Engineer: The surface this minibinder covers is a patch of helix and loop on ribosomal RNA small subunit methyltransferase G from Bacillota.

The target sequence is: MSKNLTFAELIKQGGQELNLNLDKKAVLLFETYKDLLLEWNQRINLTSITDVNEIAIKHFLDSLIILGEIEVKVQCRVVDIGTGAGFPGIPLKIARPDLNVVLVDSLQKRVAFLREVIDKLQLKNIEVYHGRAEELGHYPEFRESFDLAVARAVAKMPVLVEYNLPFVRVGGQFVAFKGPESDEEVKLAANAVFELGAELEEAKETYLPFIGDRRSLIIYRKTKHTPPKYPRRPGLPEKKPLGV

The 67-residue starting binder is: PSEIARRVTANPKLMEHLLAIFVDEDEDDDEDALLRSMQRVAAAYGVNGVTLDDYRYIKAVIAYLNQ

Computed backbone of the complex, before any changes:
Amino acid sequence: MSKNLTFAELIKQGGQELNLNLDKKAVLLFETYKDLLLEWNQRINLTSITDVNEIAIKHFLDSLIILGEIEVKVQCRVVDIGTGAGFPGIPLKIARPDLNVVLVDSLQKRVAFLREVIDKLQLKNIEVYHGRAEELGHYPEFRESFDLAVARAVAKMPVLVEYNLPFVRVGGQFVAFKGPESDEEVKLAANAVFELGAELEEAKETYLPFIGDRRSLIIYRKTKHTPPKYPRRPGLPEKKPLGV
Amino acid sequence: PSEIARRVTANPKLMEHLLAIFVDEDEDDDEDALLRSMQRVAAAYGVNGVTLDDYRYIKAVIAYLNQ
């Protein structure tokens, strides 16, 4: 790692490695976000990563990898299901202010944190919704209304696709952020993906700036409407993963 | 049935989505949790105030339609 780089330099130079030109305003927003994350993490469990340089690389730059790998159109409507501390949704919004972002999380304390981040950073056209994907995926204002769904979560892929694909419009995409060696997860989800009205488009291997840790972006294309019975009720997708 | 239950059952799209609540239902499922899910989904379609009695009526209609 570049041993003398400040947090701001890590963000800007790491963005350049991802072919992003992060301006001074974006870098300052990332600094404020980092400060809020560390402050709140003392009271609620938002992240196990508390080193400033690791936050820059493993949270913020990790969230931005998708922008170097797929085309995200101007004013793209993006949903981040199970956003947690706001990853990848908030870093994406900082790097691309034109995006229309919806963040979803089921834990009220995390929702409160996300709302404070949005307020303090003065982000526009980004909303936080407290709820379960299993319910929100049936709401007319959300169901099949997004160009892009993104998730950086630990759930097994059949569960993750059931949470996300109902939100994606026909012709849109879902991108799952996974660690290395995603082949087994892709195979495990194949039946669920088909049932939910989508296809595997690509599995891309990519690397974190500076440290070179391997990541996979798994890209699904929504080709048909998702049947109304999906997503199933809260808890059932994890208890009985679809297509497994 | 109440006016609220009638508004729900008269909305075919809402009814299709409420079916998701009852997929593979078993006796271990918490009725109060399922009621709250129905309430939230119905509210997203503009129907508020679903009671436990409404829920039971709507569930019975769903069960009949799935025969």

Analyst: The patch joins two stretches of the target, Glu135 to Arg143 and Pro228 to Lys239. The binder meets it with helix 2, helix 3 and the acidic loop between them. Every structure and binding outcome here is a computed judgment from a model of the interface, and none is measured. Each mutant is compared with its parent, the best design so far.

Engineer: Binder Tyr45, in helix 3, hydrogen-bonds to the backbone of target His138 and rests on Pro140. Tighter or looser binding after Tyr45Phe?

Analyst: Much looser, by prediction. The mutant has no reliable placement on the target, so its contacts are unknown. Phenylalanine lacks the hydroxyl, which suggests that this particular parent depends on that hydrogen bond.

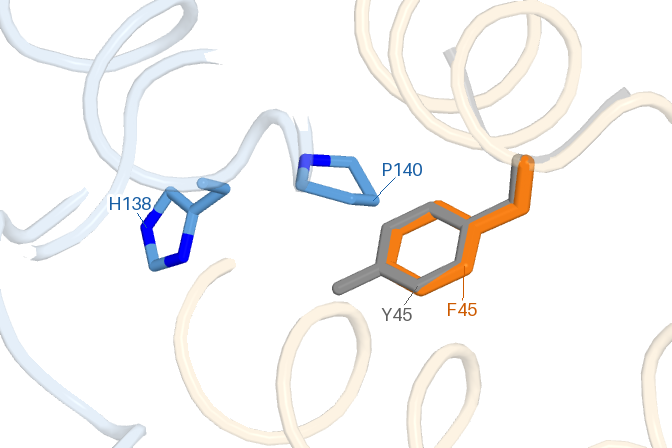
Tyr45Phe is shown beside target His138 and Pro140, with the old side chain gray, the new one orange and target residues blue. Each close-up shows one of several predicted models, with close polar atoms joined by dashes; the text goes by what most predictions agree on, which may be fewer bonds.

Engineer: Binder Glu16 in helix 2 touches target Pro228, while Ser37 in helix 3 contacts and hydrogen-bonds to target Glu135. Would Glu16Val+Ser37Tyr bind better or worse than the parent?

Analyst: Far worse in the model, with no trustworthy bound arrangement. Tyrosine may be too bulky for the serine's place, but the two mutations cannot be judged separately.

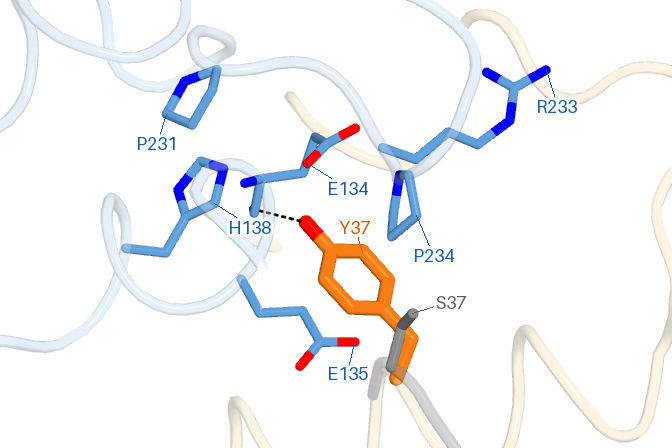
Ser37Tyr is shown with nearby target residues, including Glu135, His138 and Arg233.

Engineer: Binder Ala44 in helix 3 lies against target Tyr139. What is the expected effect of Ala44Met?

Analyst: It is expected to diminish binding sharply. No dependable complex emerges, perhaps because the helix sits too close to the target ring to accommodate a long side chain.

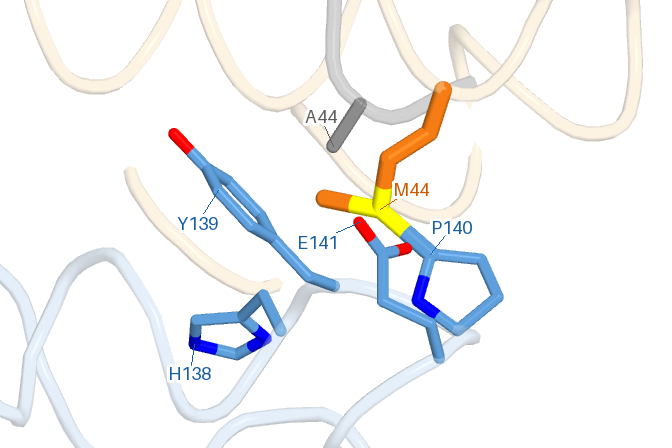
Ala44Met appears with target His138, Tyr139, Pro140 and Glu141.

Engineer: Binder Ile21 in helix 2 hydrogen-bonds through its backbone to target Arg233. How does Ile21Leu change binding?

Analyst: It greatly boosts predicted binding, and this mutant becomes the parent. Leu21 only grazes Arg233, but binder Leu34 now packs against that arginine. Moving the side-chain branch away from the backbone may let the helices settle differently, though the contacts hardly explain so large a gain.

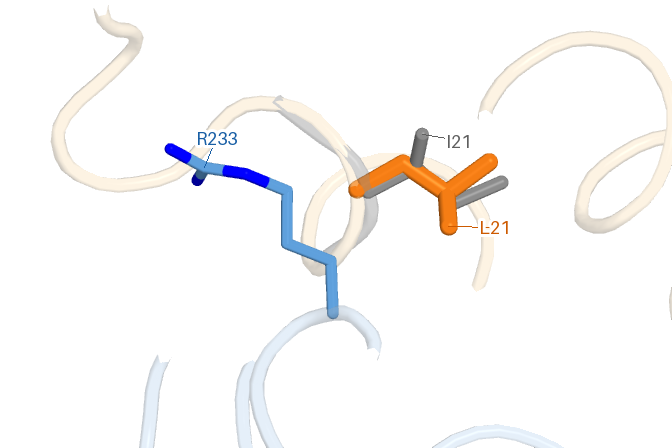
Ile21Leu is drawn next to target Arg233.

Engineer: In this parent, binder Tyr45 still bonds to the target's His138 backbone and touches Pro140. Tighter or looser with Tyr45Phe now?

Analyst: Neither, really, as modelled, so tyrosine stays. Phenylalanine keeps the Pro140 contact and loses the hydrogen bond. With Leu21 present, the interface can apparently spare that bond, so a mutation's cost depends on its background.

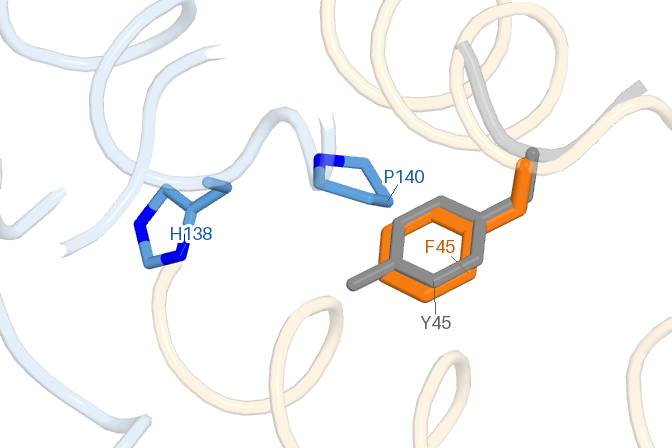
Tyr45Phe is shown with target His138 and Pro140.

Engineer: Would Glu16Ala, which shortens the binder side chain lying on target Pro228, bind better or worse?

Analyst: About the same by prediction, and the parent is unchanged. Alanine still reaches Pro228, suggesting that this contact needs neither the glutamate's length nor its charge.

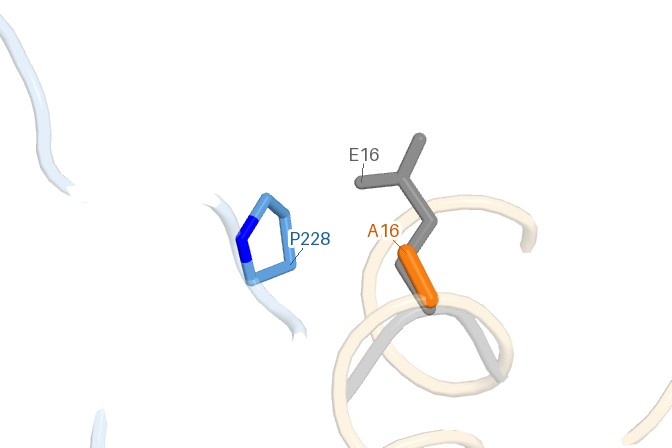
Glu16Ala appears beside target Pro228.

Engineer: Binder Ala44 meets target Tyr139, and binder Tyr45 meets target His138 and Pro140. What should I expect from Ala44Tyr+Tyr45Ile?

Analyst: Binding is expected to fall steeply, and the binder's position becomes uncertain. Crowding at 44 would fit the methionine result, but losing the aromatic ring at 45 could also contribute.

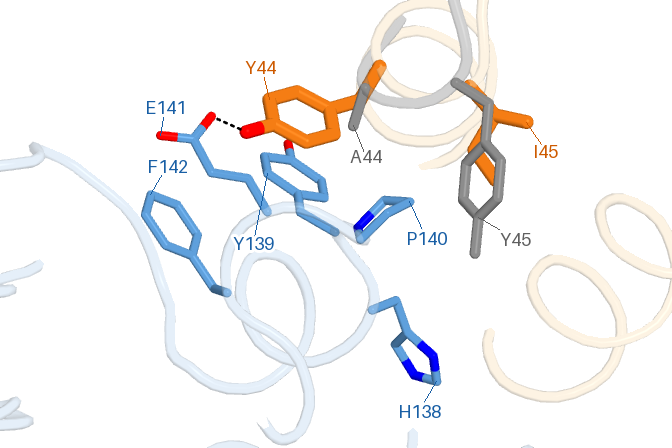
Ala44Tyr+Tyr45Ile is shown along the target stretch from His138 to Phe142.

Engineer: In the binder loop, Val23 leans on target Arg232 and hydrogen-bonds through its backbone to Arg233. Binder Arg40 in helix 3 forms a salt bridge with target Glu135. Briefly, what does Val23Glu+Arg40Gln do?

Analyst: It severely erodes computed binding, leaving no credible docked structure. Glutamine cannot supply the bridge's positive charge, and glutamate adds charge to an already acidic loop. Either or both could be responsible.

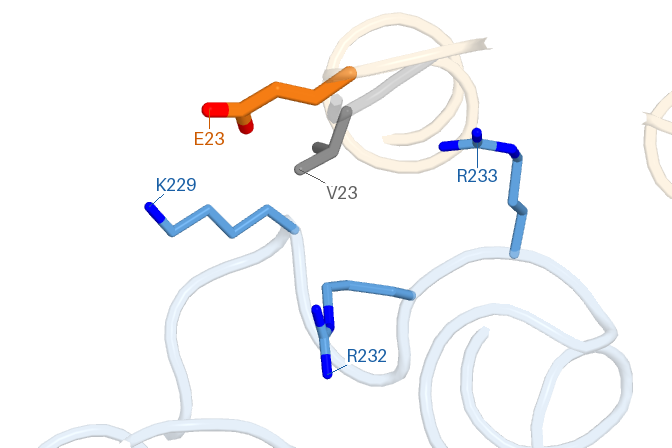
Val23Glu is drawn with target Lys229, Arg232 and Arg233.

Engineer: Binder Ala20 in helix 2 sits against target Lys229. Tighter or looser after Ala20Gln?

Analyst: Far looser, the prediction says. Glutamine touches target His138, Lys229 and Arg232 and hydrogen-bonds to the Arg233 backbone. Binder Arg40 gains packing against target Glu135, but binder Val41 loses target His138. The larger residue may wedge the surfaces out of alignment despite its added contacts.

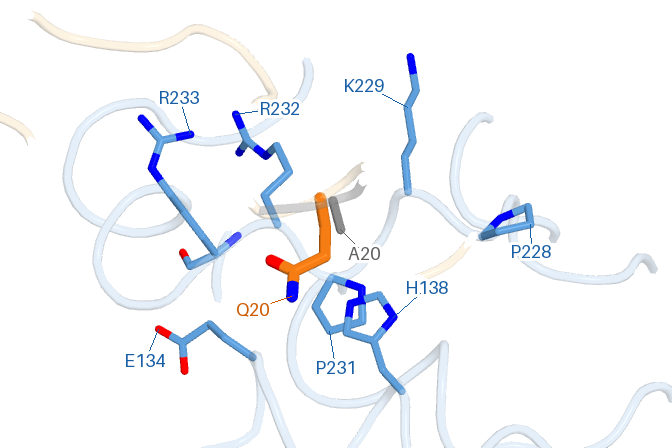
Ala20Gln appears among target residues including His138, Lys229, Arg232 and Arg233.

Engineer: Arg40Val replaces the binder's salt-bridge partner for target Glu135. Better or worse than the parent?

Analyst: It is predicted to bind much worse. Valine contacts target Glu135 and Tyr139, but the bridge is gone, as is the hydrogen bond from binder Tyr45 to the target's His138 backbone. Nonpolar packing seems a poor substitute for the charge pair.

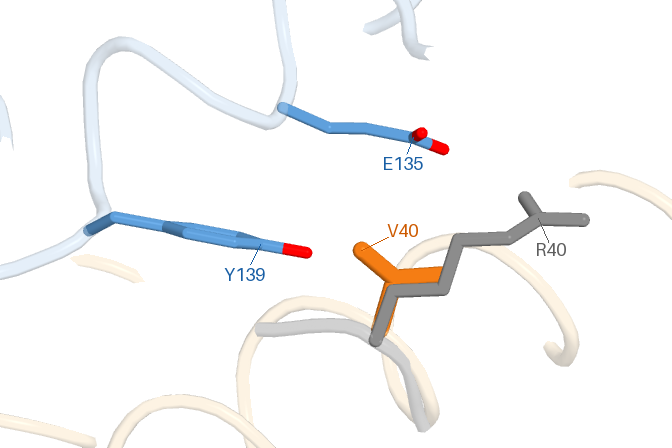
Arg40Val is shown beside target Glu135 and Tyr139.

Engineer: What is the expected effect of Tyr45Trp, where the binder's tyrosine bonds to the target's His138 backbone and covers Pro140?

Analyst: It is expected to enhance binding, and it joins Leu21 in the parent. Tryptophan keeps both interactions. Its ring NH can donate a hydrogen bond as the hydroxyl does, and its broader face probably covers the proline better.

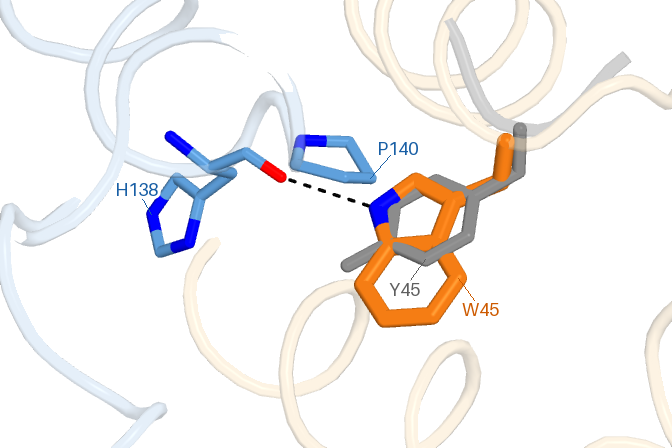
Tyr45Trp is drawn with target His138 and Pro140.

Engineer: Binder Asp24, in the loop, uses its backbone to hydrogen-bond to target Arg233. How does Asp24Tyr change binding?

Analyst: It weakens modelled binding. The backbone bond survives, and tyrosine adds a contact with target Leu236. That may not repay the loss of a negative charge near such a basic stretch of the target.

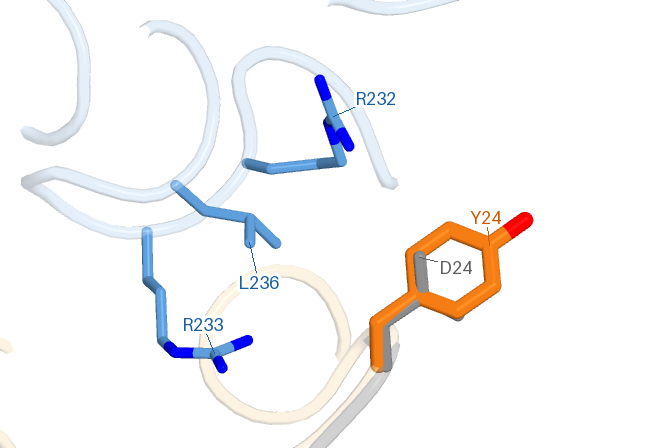
Asp24Tyr appears with target Arg232, Arg233 and Leu236.

Engineer: Next door, binder Val23 has its side chain on target Arg232 and its backbone bonded to Arg233. Tighter or looser after Val23Tyr?

Analyst: Looser, as computed. Tyrosine retains both interactions and also reaches target Lys229, so the contacts do not explain the decline. The loop may simply accommodate a compact residue more easily.

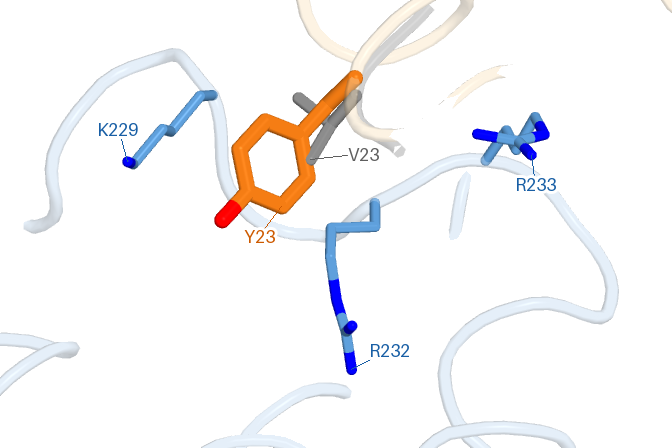
Val23Tyr is shown near target Lys229, Arg232 and Arg233.

Engineer: Binder Leu19 in helix 2 has no consistent target contact, while Val41 in helix 3 touches target His138. Would Leu19Gly+Val41Ile bind better or worse?

Analyst: Better, by prediction, and both mutations carry forward. Gly19 likewise makes no lasting contact, and Ile41 stays on His138. Binder Leu21 now packs against target Arg233, while binder Ala20 loses a backbone-to-backbone hydrogen bond with it. Isoleucine's extra carbon may improve the fit, but neither mutation can take the credit alone.

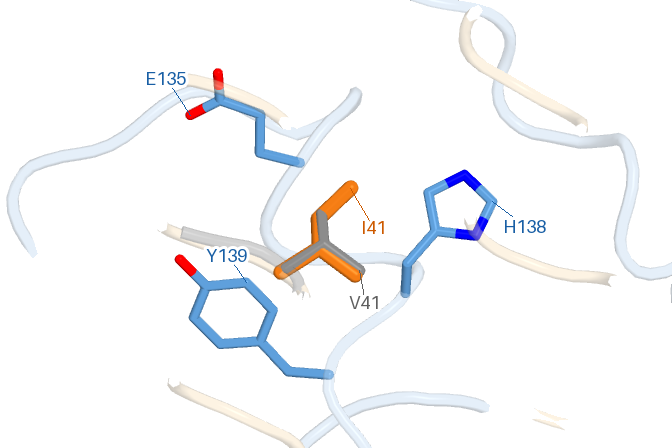
Val41Ile is drawn with target Glu135, His138 and Tyr139.

Engineer: Binder Ala20 still rests on target Lys229. What is the expectation for Ala20Val?

Analyst: It is expected to diminish binding. Valine keeps Lys229 and adds target His138, but binder Leu21 and Leu34 lose their packing on target Arg233, and binder Val23 loses target Arg232. As with glutamine, extra bulk here appears to displace neighboring contacts.

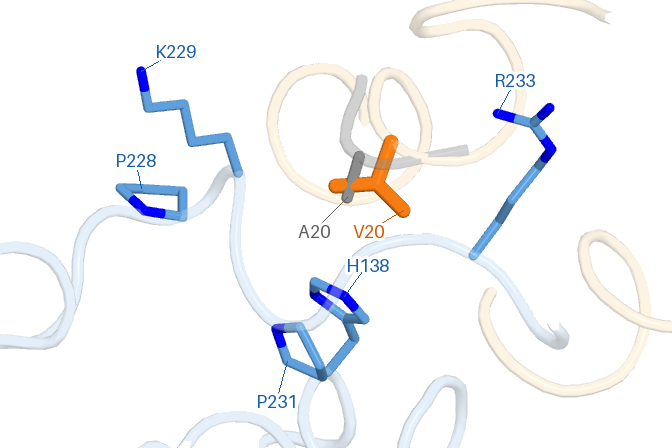
Ala20Val appears among target residues including His138, Lys229 and Arg233.

Engineer: Binder His17 in helix 2 hydrogen-bonds to target His138 and nestles against it, Arg143 and Pro228. Binder Glu25 in the loop just brushes target Arg233. What does His17Phe+Glu25Asp do to binding?

Analyst: It erodes predicted binding. Phe17 keeps the packing but cannot make the hydrogen bond, and Asp25 remains marginal to Arg233. The missing bond is a plausible cause, although the loop mutation may share the blame.

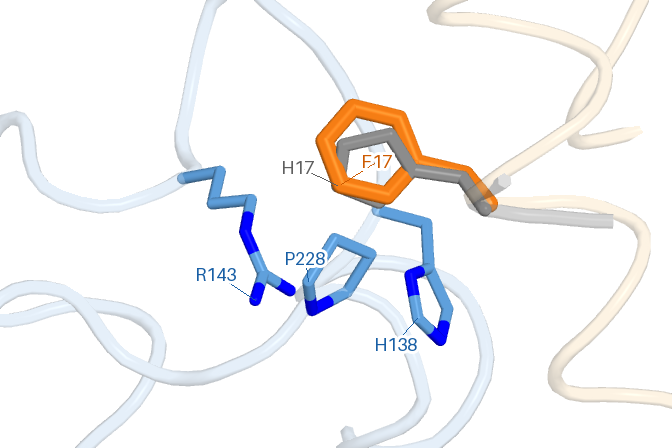
His17Phe is shown with target His138, Arg143 and Pro228.

Engineer: Which design comes out best overall?

Analyst: The one carrying Leu19Gly+Ile21Leu+Val41Ile+Tyr45Trp. It is predicted to bind far better than the start, with a confidently modelled interface.

Its sequence is: PSEIARRVTANPKLMEHLGALFVDEDEDDDEDALLRSMQRIAAAWGVNGVTLDDYRYIKAVIAYLNQ

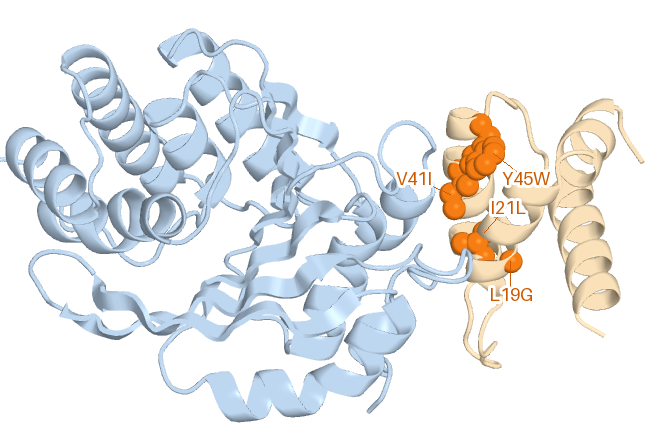
The whole final complex is shown with the target pale blue, the binder pale orange and side chains that differ from the start as orange spheres.

Engineer: What does this target want from a binder?

Analyst: Around target His138, the predictions favor close packing combined with specific polar partners. Binder His17 hydrogen-bonds to that histidine, and Ile41, favored together with Gly19, packs against it. Binder position 45 does best with tryptophan, which offers a donor to the His138 backbone and a broad ring to target Pro140. Target Glu135 is met by a positive charge at binder Arg40 and a small hydroxyl side chain at Ser37.

Around target Arg233, they favor leucine at binder position 21, the change behind the largest predicted gain, with Leu34 also packing on the arginine. The binder loop does best with a compact Val23 and an acidic Asp24, both bonding to Arg233 through their backbones. Binder Asp29 and Asp26 form salt bridges with target Arg233 and Lys239 respectively, though no mutant tests them. Binder position 16 tolerates alanine.

The predictions also favor keeping alanine at binder positions 20 and 44, where every mutant with a larger residue fares worse. They argue against removing the charge at 40 or placing tyrosine at 23 or 24, even when the new side chain touches more of the target.